Biochemist: The target is a DUF3795 domain-containing protein from unclassified Candidatus Omnitrophota.

Target sequence: MALSKGKGFWTDKTACWEVRGCEVKPGGAPSCPAYKKQEYPCWVIKGTICKGESGVDVSVCKICKVYKDHGKGEDIKITQ

Starting minibinder: SLNITRRMAKRMVKILPLALKANGVSAKKIERVRRKMERFLNRLVESGELLTKDEFRRRLRENFGEYIEEDTIDSFVDVVFEEFS

Predicted starting complex, target first:
Amino acid sequence: MALSKGKGFWTDKTACWEVRGCEVKPGGAPSCPAYKKQEYPCWVIKGTICKGESGVDVSVCKICKVYKDHGKGEDIKITQ
Amino acid sequence: SLNITRRMAKRMVKILPLALKANGVSAKKIERVRRKMERFLNRLVESGELLTKDEFRRRLRENFGEYIEEDTIDSFVDVVFEEFS
Repeated sequence: MALSKGKGFWTDKTACWEVRGCEVKPGGAPSCPAYKKQEYPCWVIKGTICKGESGVDVSVCKICKVYKDHGKGEDIKITQ
Repeated sequence: SLNITRRMAKRMVKILPLALKANGVSAKKIERVRRKMERFLNRLVESGELLTKDEFRRRLRENFGEYIEEDTIDSFVDVVFEEFS
């Protein structure tokens, strides 16, 4: 079974965890903070797996298809 | 125009696997591409060659276009040149 369809920001979109095929705990949701904060796009959330060990390295977000498709060219600011 | 330095090469090799994973590429393909990129960048570092952003993009497209979508290559180049400019 595929990962859960997203809510909030991810309504009508392929969620970032679906794009990446993010791992989930047995019987659980994806471990990435983005799954728990679905009102927000992943690129504004601190500590997402894509942001590396620091949780704030946005370089990967700038290359990511999710941000490129939905970010509308806006600067990336971590607010969540 | 800039020389590709060892610091830049290390940064590129660090972020490329994360970017490919973020775009759905398998772990085996990621490791193969990472090794090829590391060798390619090490050769550029050793050569001392000065490259414009467009020349670097062209080289990456030529050498990695069969492994990495061109849009991803273009974004990778943009991010790296902005970080080190």

Structural biologist: All structures and binding effects here are computed rather than measured, so they may be mistaken.

Biochemist: What do F76K and E83L do in the binder's fourth helix?

Structural biologist: Phe76 rests against the target's Ile63, and Glu83 grazes its Ser59. Predicted binding is much weaker than for the starting design, with no reliable placement on the target. Putting a charge against greasy Ile63 is the likelier culprit.

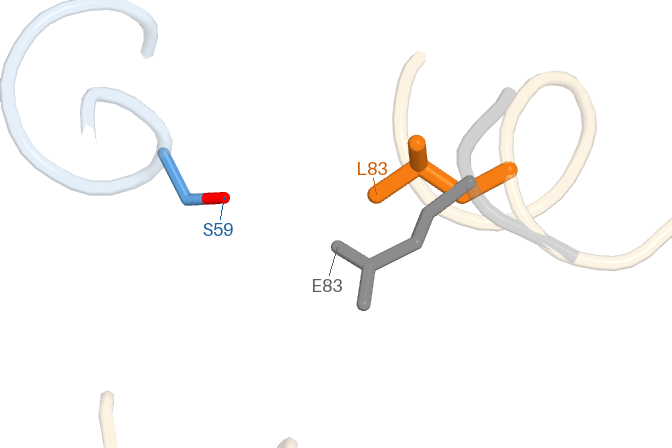
E83L near the target's Ser59, overlaid on the earlier pose, with the old side chain gray, the new one orange and target residues blue. These views use one predicted model apiece and draw its polar contacts as dashes; the text counts only contacts that most of the models share.

Biochemist: And R11L with A22N, in the first helix?

Structural biologist: Arg11 forms a salt bridge with the target's Asp57 and a hydrogen bond to its Ser59, while Ala22 lies against its Arg20. The mutant scores far below the start and finds no convincing pose. Leucine cannot make either polar bond, and asparagine may crowd its neighbors.

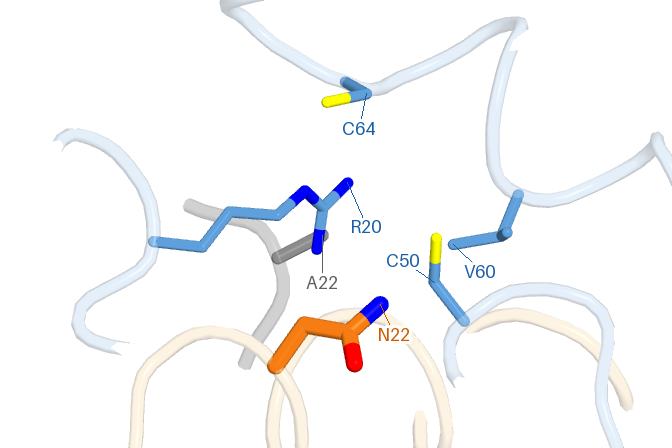
A22N among the target's Arg20, Cys50, Val60 and Cys64.

Biochemist: How about L18F, G24L and V79E?

Structural biologist: Leu18 meets the target's Val60, Gly24 sits in a loop without lasting contact, and Val79 covers the target's Ser59, Lys62 and Ile63. Predicted binding is reduced, and the pose is uncertain. Glutamate might suit Lys62, but would probably be costly to bury beside Ile63.

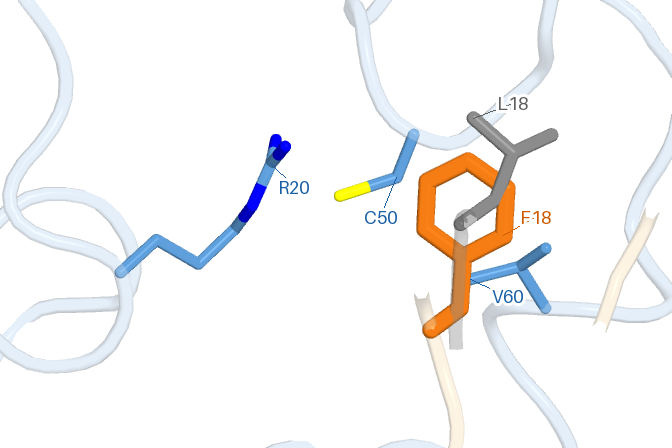
L18F overlaid on the earlier pose, near the target's Arg20, Cys50 and Val60.

Biochemist: What about K21L and N23I?

Structural biologist: Lys21 brushes the target's Arg20, and Asn23 skims its Ile63, Cys64 and Lys65. This pair comes out behind in the prediction, without a dependable pose. The end of the first helix may need some polar character.

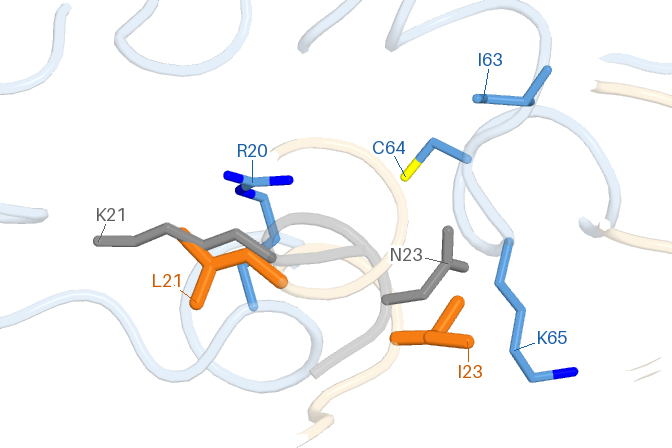
K21L and N23I beside the target's Arg20, Ile63, Cys64 and Lys65.

Biochemist: Suppose R11L comes with A19V and V79I.

Structural biologist: Arg11 holds the target's Asp57 and Ser59, and Ala19 and Val79 both touch its Ile63. The combination is predicted to diminish binding sharply, and no clear complex emerges. It gives up the salt bridge while adding bulk where space may be short.

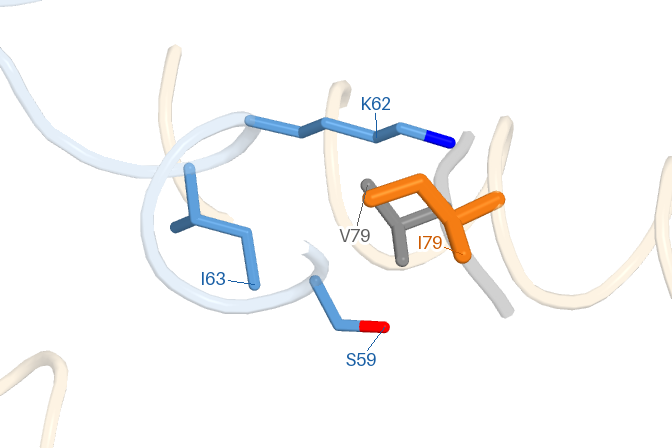
V79I overlaid on the earlier pose, facing the target's Ser59, Lys62 and Ile63.

Biochemist: What happens with R11K, A22P and E82R?

Structural biologist: Besides Arg11's bonds and Ala22's contact with the target's Arg20, this involves Glu82, just within reach of the target's Lys62. Predicted binding is far weaker, and the placement is unresolved. Lysine lacks arginine's broad hydrogen-bonding group, proline can disrupt a helix, and Arg82 could repel Lys62.

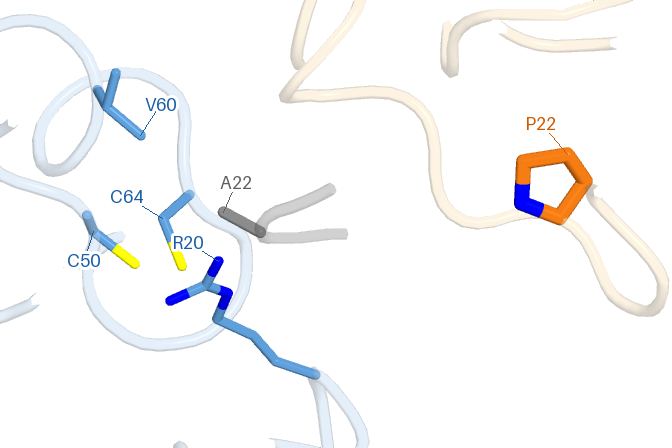
A22P overlaid on the earlier pose, near the target's Arg20, Cys50, Val60 and Cys64.

Biochemist: And V13T, E49A and E62R?

Structural biologist: Val13 in the first helix, Glu49 in a loop and Glu62 in the third make no sustained target contact. Predicted binding is improved, so this becomes the incumbent. The new residues stay off the target too, but the binder's Glu82 gains a salt bridge to the target's Lys62. The effect looks indirect and cannot be assigned to one edit.

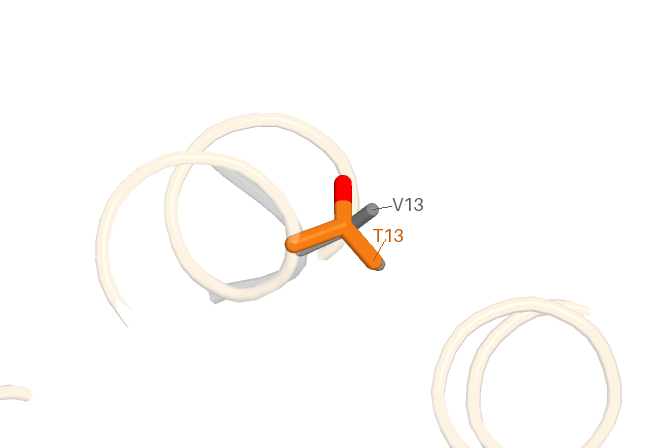
V13T, with no target residue close enough to draw.

Biochemist: On that background, what about A19V, V79F and E82D?

Structural biologist: Ala19 and Val79 flank the target's Ile63, and Glu82 pairs with its Lys62. The mutant scores well below the incumbent, with no trustworthy pose. The larger side chains may not fit, and aspartate may be too short for the bridge.

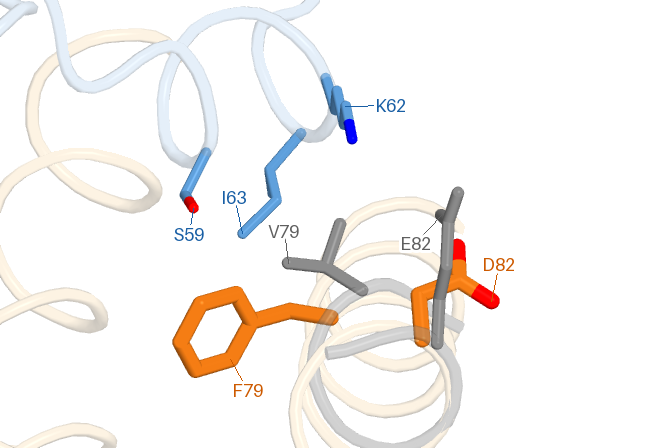
V79F and E82D overlaid on the earlier pose, by the target's Ser59, Lys62 and Ile63.

Biochemist: How do K21P, N23M and V79I fare?

Structural biologist: Lys21 leans on the target's Arg20, Asn23 hydrogen-bonds to its Lys65 backbone, and Val79 spans its Ser59, Lys62 and Ile63. Predicted binding is weaker. Pro21 hardly reaches Arg20, Met23 settles on Ile63, and Ile79 loses Ser59. The binder's Leu18 and Ala22 gain contacts, but its Ala19 and Ser75 leave Ile63 and the Glu82 bridge breaks, suggesting a less favorable seating.

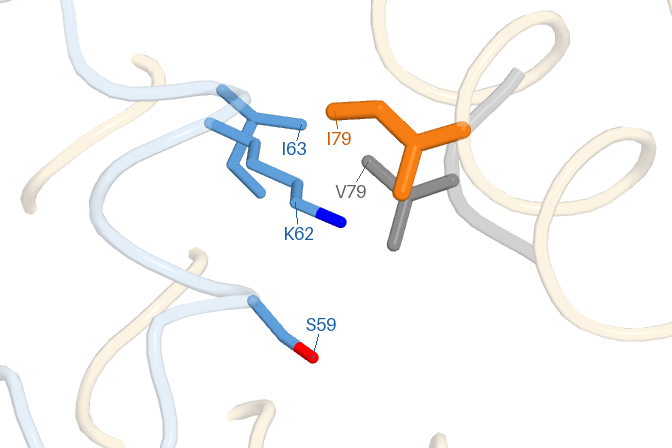
V79I beside the target's Ser59, Lys62 and Ile63.

Biochemist: What if V79I accompanies K21Q and G24T?

Structural biologist: Val79 and Lys21 have those same partners, and Gly24 grazes the target's Val19. This one comes out far behind in the prediction, its pose in doubt. Threonine may restrict a turn that needs glycine's flexibility, though the other edits could contribute.

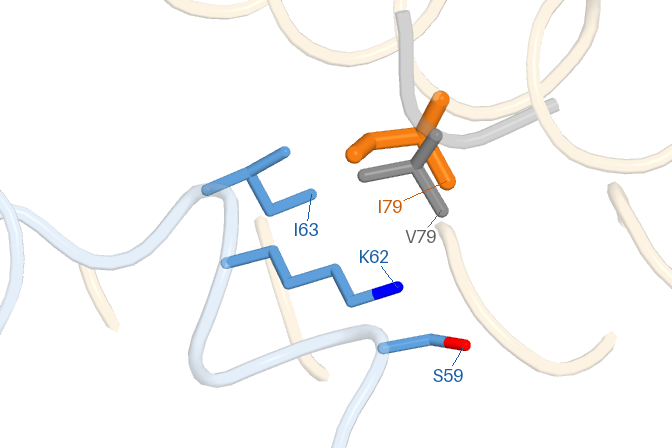
V79I with the target's Ser59, Lys62 and Ile63.

Biochemist: And R11H, A22E and N23L?

Structural biologist: Arg11 bonds to the target's Asp57 and Ser59, Ala22 nestles against its Arg20 and Cys64, and Asn23 bonds to its Lys65 backbone. Predicted binding is greatly reduced, with no settled arrangement. Histidine is short and mostly neutral, leucine's side chain cannot hydrogen-bond, and glutamate may be too large despite the nearby Arg20.

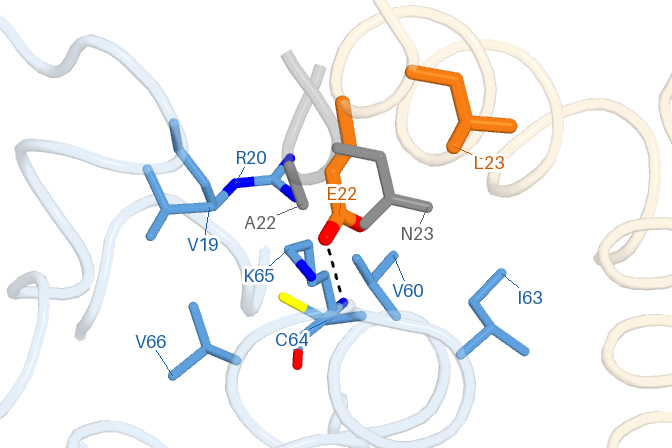
A22E and N23L near the target's Arg20, Ile63, Cys64 and Lys65.

Biochemist: What of R11K, S75A and S85N?

Structural biologist: Arg11 has its usual partners, Ser75 touches the target's Ile63 and hydrogen-bonds to its Lys68, and terminal Ser85 makes no lasting contact. The mutant scores far below the incumbent and cannot be placed reliably. Losing serine's hydroxyl and arginine's geometry could weaken two polar attachments at once.

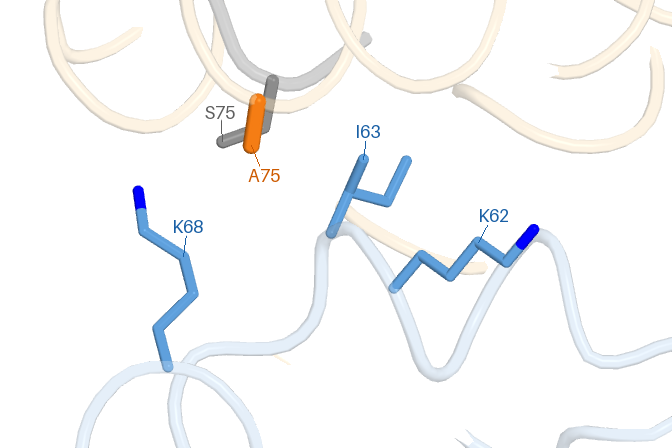
S75A near the target's Lys62, Ile63 and Lys68.

Biochemist: How about K21R and D78N?

Structural biologist: Lys21 lies along the target's Arg20, while Asp78, in the fourth helix, has no regular partner. Predicted binding is much stronger, and both edits join the incumbent. Arg21 rests against Arg20 despite their like charges, and Asn78 stays clear. The binder's Asn23 and Asp71 also nestle against the target's Lys65 and Lys68, respectively. Arginines can stack their flat ends, which might explain the gain, but neither edit is tested alone.

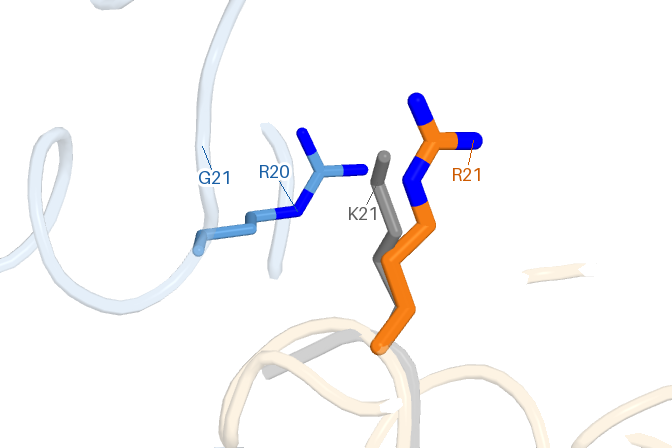
K21R beside the target's Arg20 and Gly21.

Biochemist: Then what do R11A, R21K and E82D do?

Structural biologist: The old residues engage the target's Asp57 and Ser59, Arg20, and Lys62, respectively. Together the edits are predicted to diminish binding severely, leaving no credible pose. All three side chains get shorter, probably weakening several attachments.

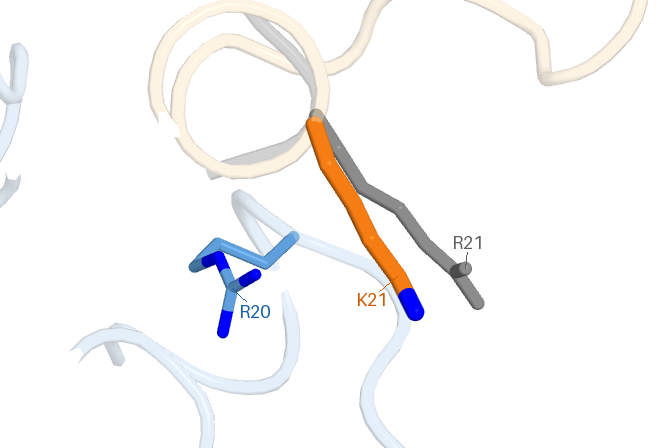
R21K next to the target's Arg20.

Biochemist: And G24Y with D71W?

Structural biologist: Gly24 skims the target's Val19 and Arg20. Asp71, in the fourth helix, touches its Lys68 and shares a backbone hydrogen bond with it. Predicted binding is far weaker. Trp71 spreads over the target's Ile63, Cys64 and Lys68, while Tyr24 finds no partner. The binder's Leu18 gains a backbone bond to Arg20, but Arg21 no longer rests there and Asn23 loses Lys65. The added bulk seems to displace more useful contacts.

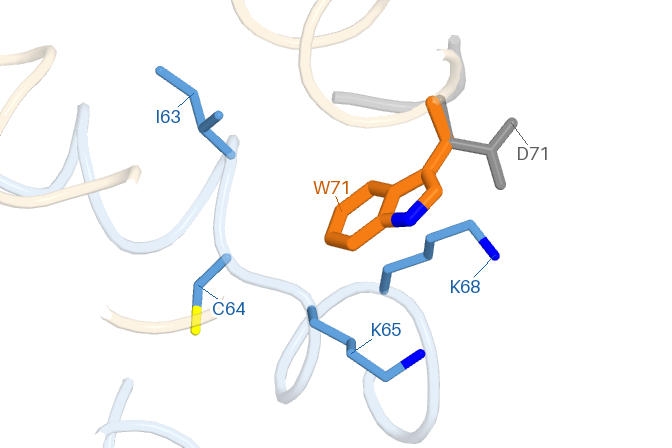
D71W against the target's Ile63, Cys64, Lys65 and Lys68.

Biochemist: What about A22L, S75V and V79K?

Structural biologist: Ala22 is loosely ringed by the target's Val19, Arg20, Cys50, Val60 and Cys64. Ser75 and Val79 border its Ile63, with Ser75 also bonding to Lys68. The mutant lands far behind in the prediction, with no firm pose. Leucine may overfill the hollow, valine lacks the hydroxyl, and lysine could repel the target's Lys62.

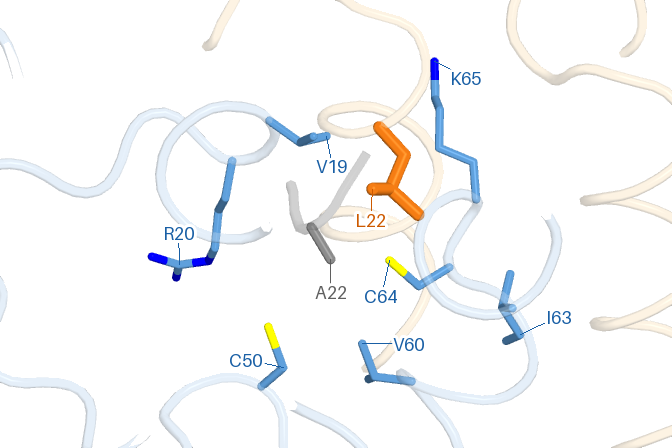
A22L overlaid on the earlier pose, among the target's Val19, Arg20, Cys50, Val60 and Cys64.

Biochemist: And R21K with K53R and I68V?

Structural biologist: Arg21 contacts the target's Arg20; the binder's Lys53, in the third helix, and Ile68, in a loop, stay off the target. Predicted binding is sharply reduced. Lys21 keeps the like-charge proximity without the snug fit, and the other two remain uninvolved. The binder's Asp71 loosens on Lys68, although Ala22 gains Arg20 and Glu83 bonds to Ser59. This supports arginine at 21 without isolating it.

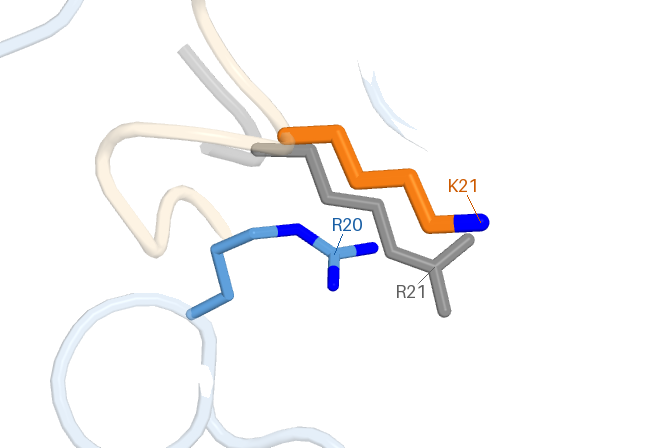
R21K alongside the target's Arg20.

Biochemist: How do K29R, Y67L and T72I compare?

Structural biologist: Lys29 and Tyr67, in the second and third helices, have no stable target contact. Thr72, in the fourth, brushes the target's Ile63 and Lys68. The set is predicted to boost binding and becomes the incumbent. Arg29 and Leu67 stay away, and Ile72 only grazes Ile63. The binder's Asn23 gains a hydrogen bond to the Ile63 backbone while fitting less closely against Lys65. The edited residues' own contacts don't explain the gain.

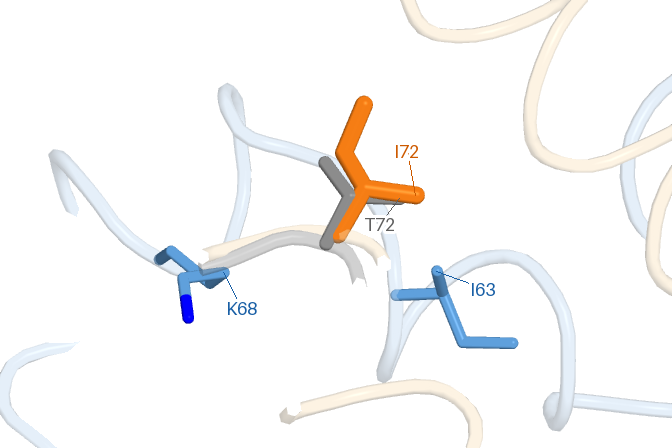
T72I near the target's Ile63 and Lys68.

Biochemist: What happens with R21W, A22Q and E82D?

Structural biologist: Arg21 now also hydrogen-bonds to the target's Arg20 backbone, Ala22 sits loosely in its hollow, and Glu82 bridges to the target's Lys62. The mutant scores far below the incumbent. Trp21 covers the target's Arg20, Cys22, Ile49 and Cys50, and Gln22 presses on its Arg20, Cys50, Val60 and Cys64. However, Arg21's bond is gone, Asp82 misses Lys62, and the binder's Ile15 leaves Ser59. Broader contact apparently fails to replace those interactions.

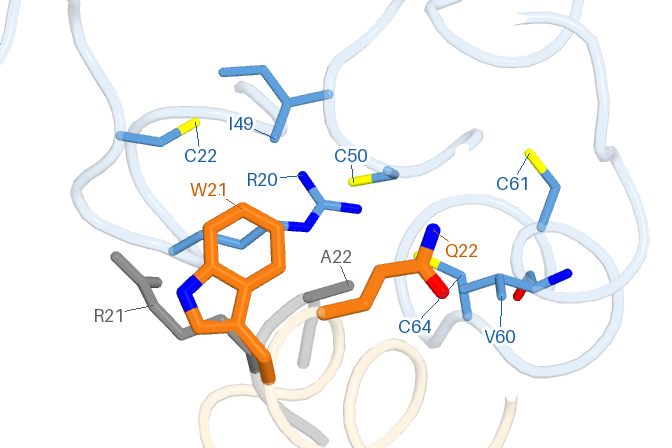
A22Q and R21W against the target's Arg20, Cys22, Ile49, Cys50, Val60 and Cys64.

Biochemist: Which design is best overall?

Structural biologist: The one carrying V13T, K21R, K29R, E49A, E62R, Y67L, T72I and D78N. Its predicted binding is much stronger than the start's, and its interface is modelled with confidence.

Final sequence: SLNITRRMAKRMTKILPLALRANGVSAKRIERVRRKMERFLNRLVESGALLTKDEFRRRLRRNFGELIEEDIIDSFVNVVFEEFS

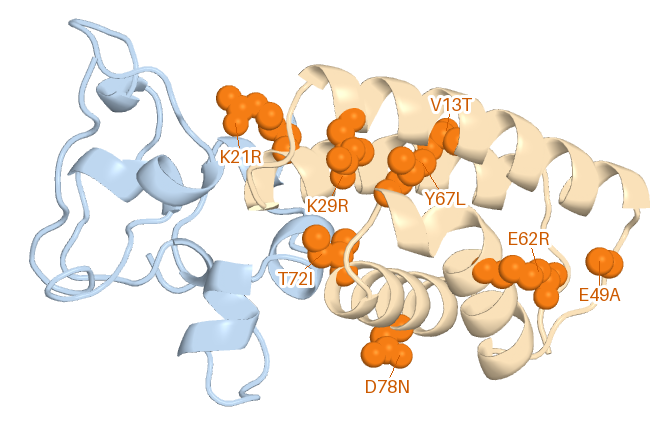
The whole final complex, with the target pale blue, the binder pale orange and side chains that differ from the start as orange spheres.

Biochemist: So what does this target want from a binder?

Structural biologist: The predictions favor a compact, mostly nonpolar center. The binder's Ala19, Ser75, Phe76 and Val79 surround the target's Ile63, with Leu18 on its Val60 and Ile15 on its Ser59.

Around that, they favor polar side chains with the right reach: the binder's Arg11 for Asp57 and Ser59, Glu82 for Lys62, and Asp71 and Ser75 for Lys68. Its Asn23 bonds to the backbone of the target's Ile63 and Lys65, and its Arg21 lies against the target's Arg20.

They disfavor enlarging the binder's Ala19, Ala22 or Gly24, putting charge or extra bulk at 79, charging 76, shortening Glu82, or replacing either interface arginine, even with lysine. Since every mutant combines edits, these preferences are inferences. Positions away from the target also deserve attention, as each predicted gain includes an edit there.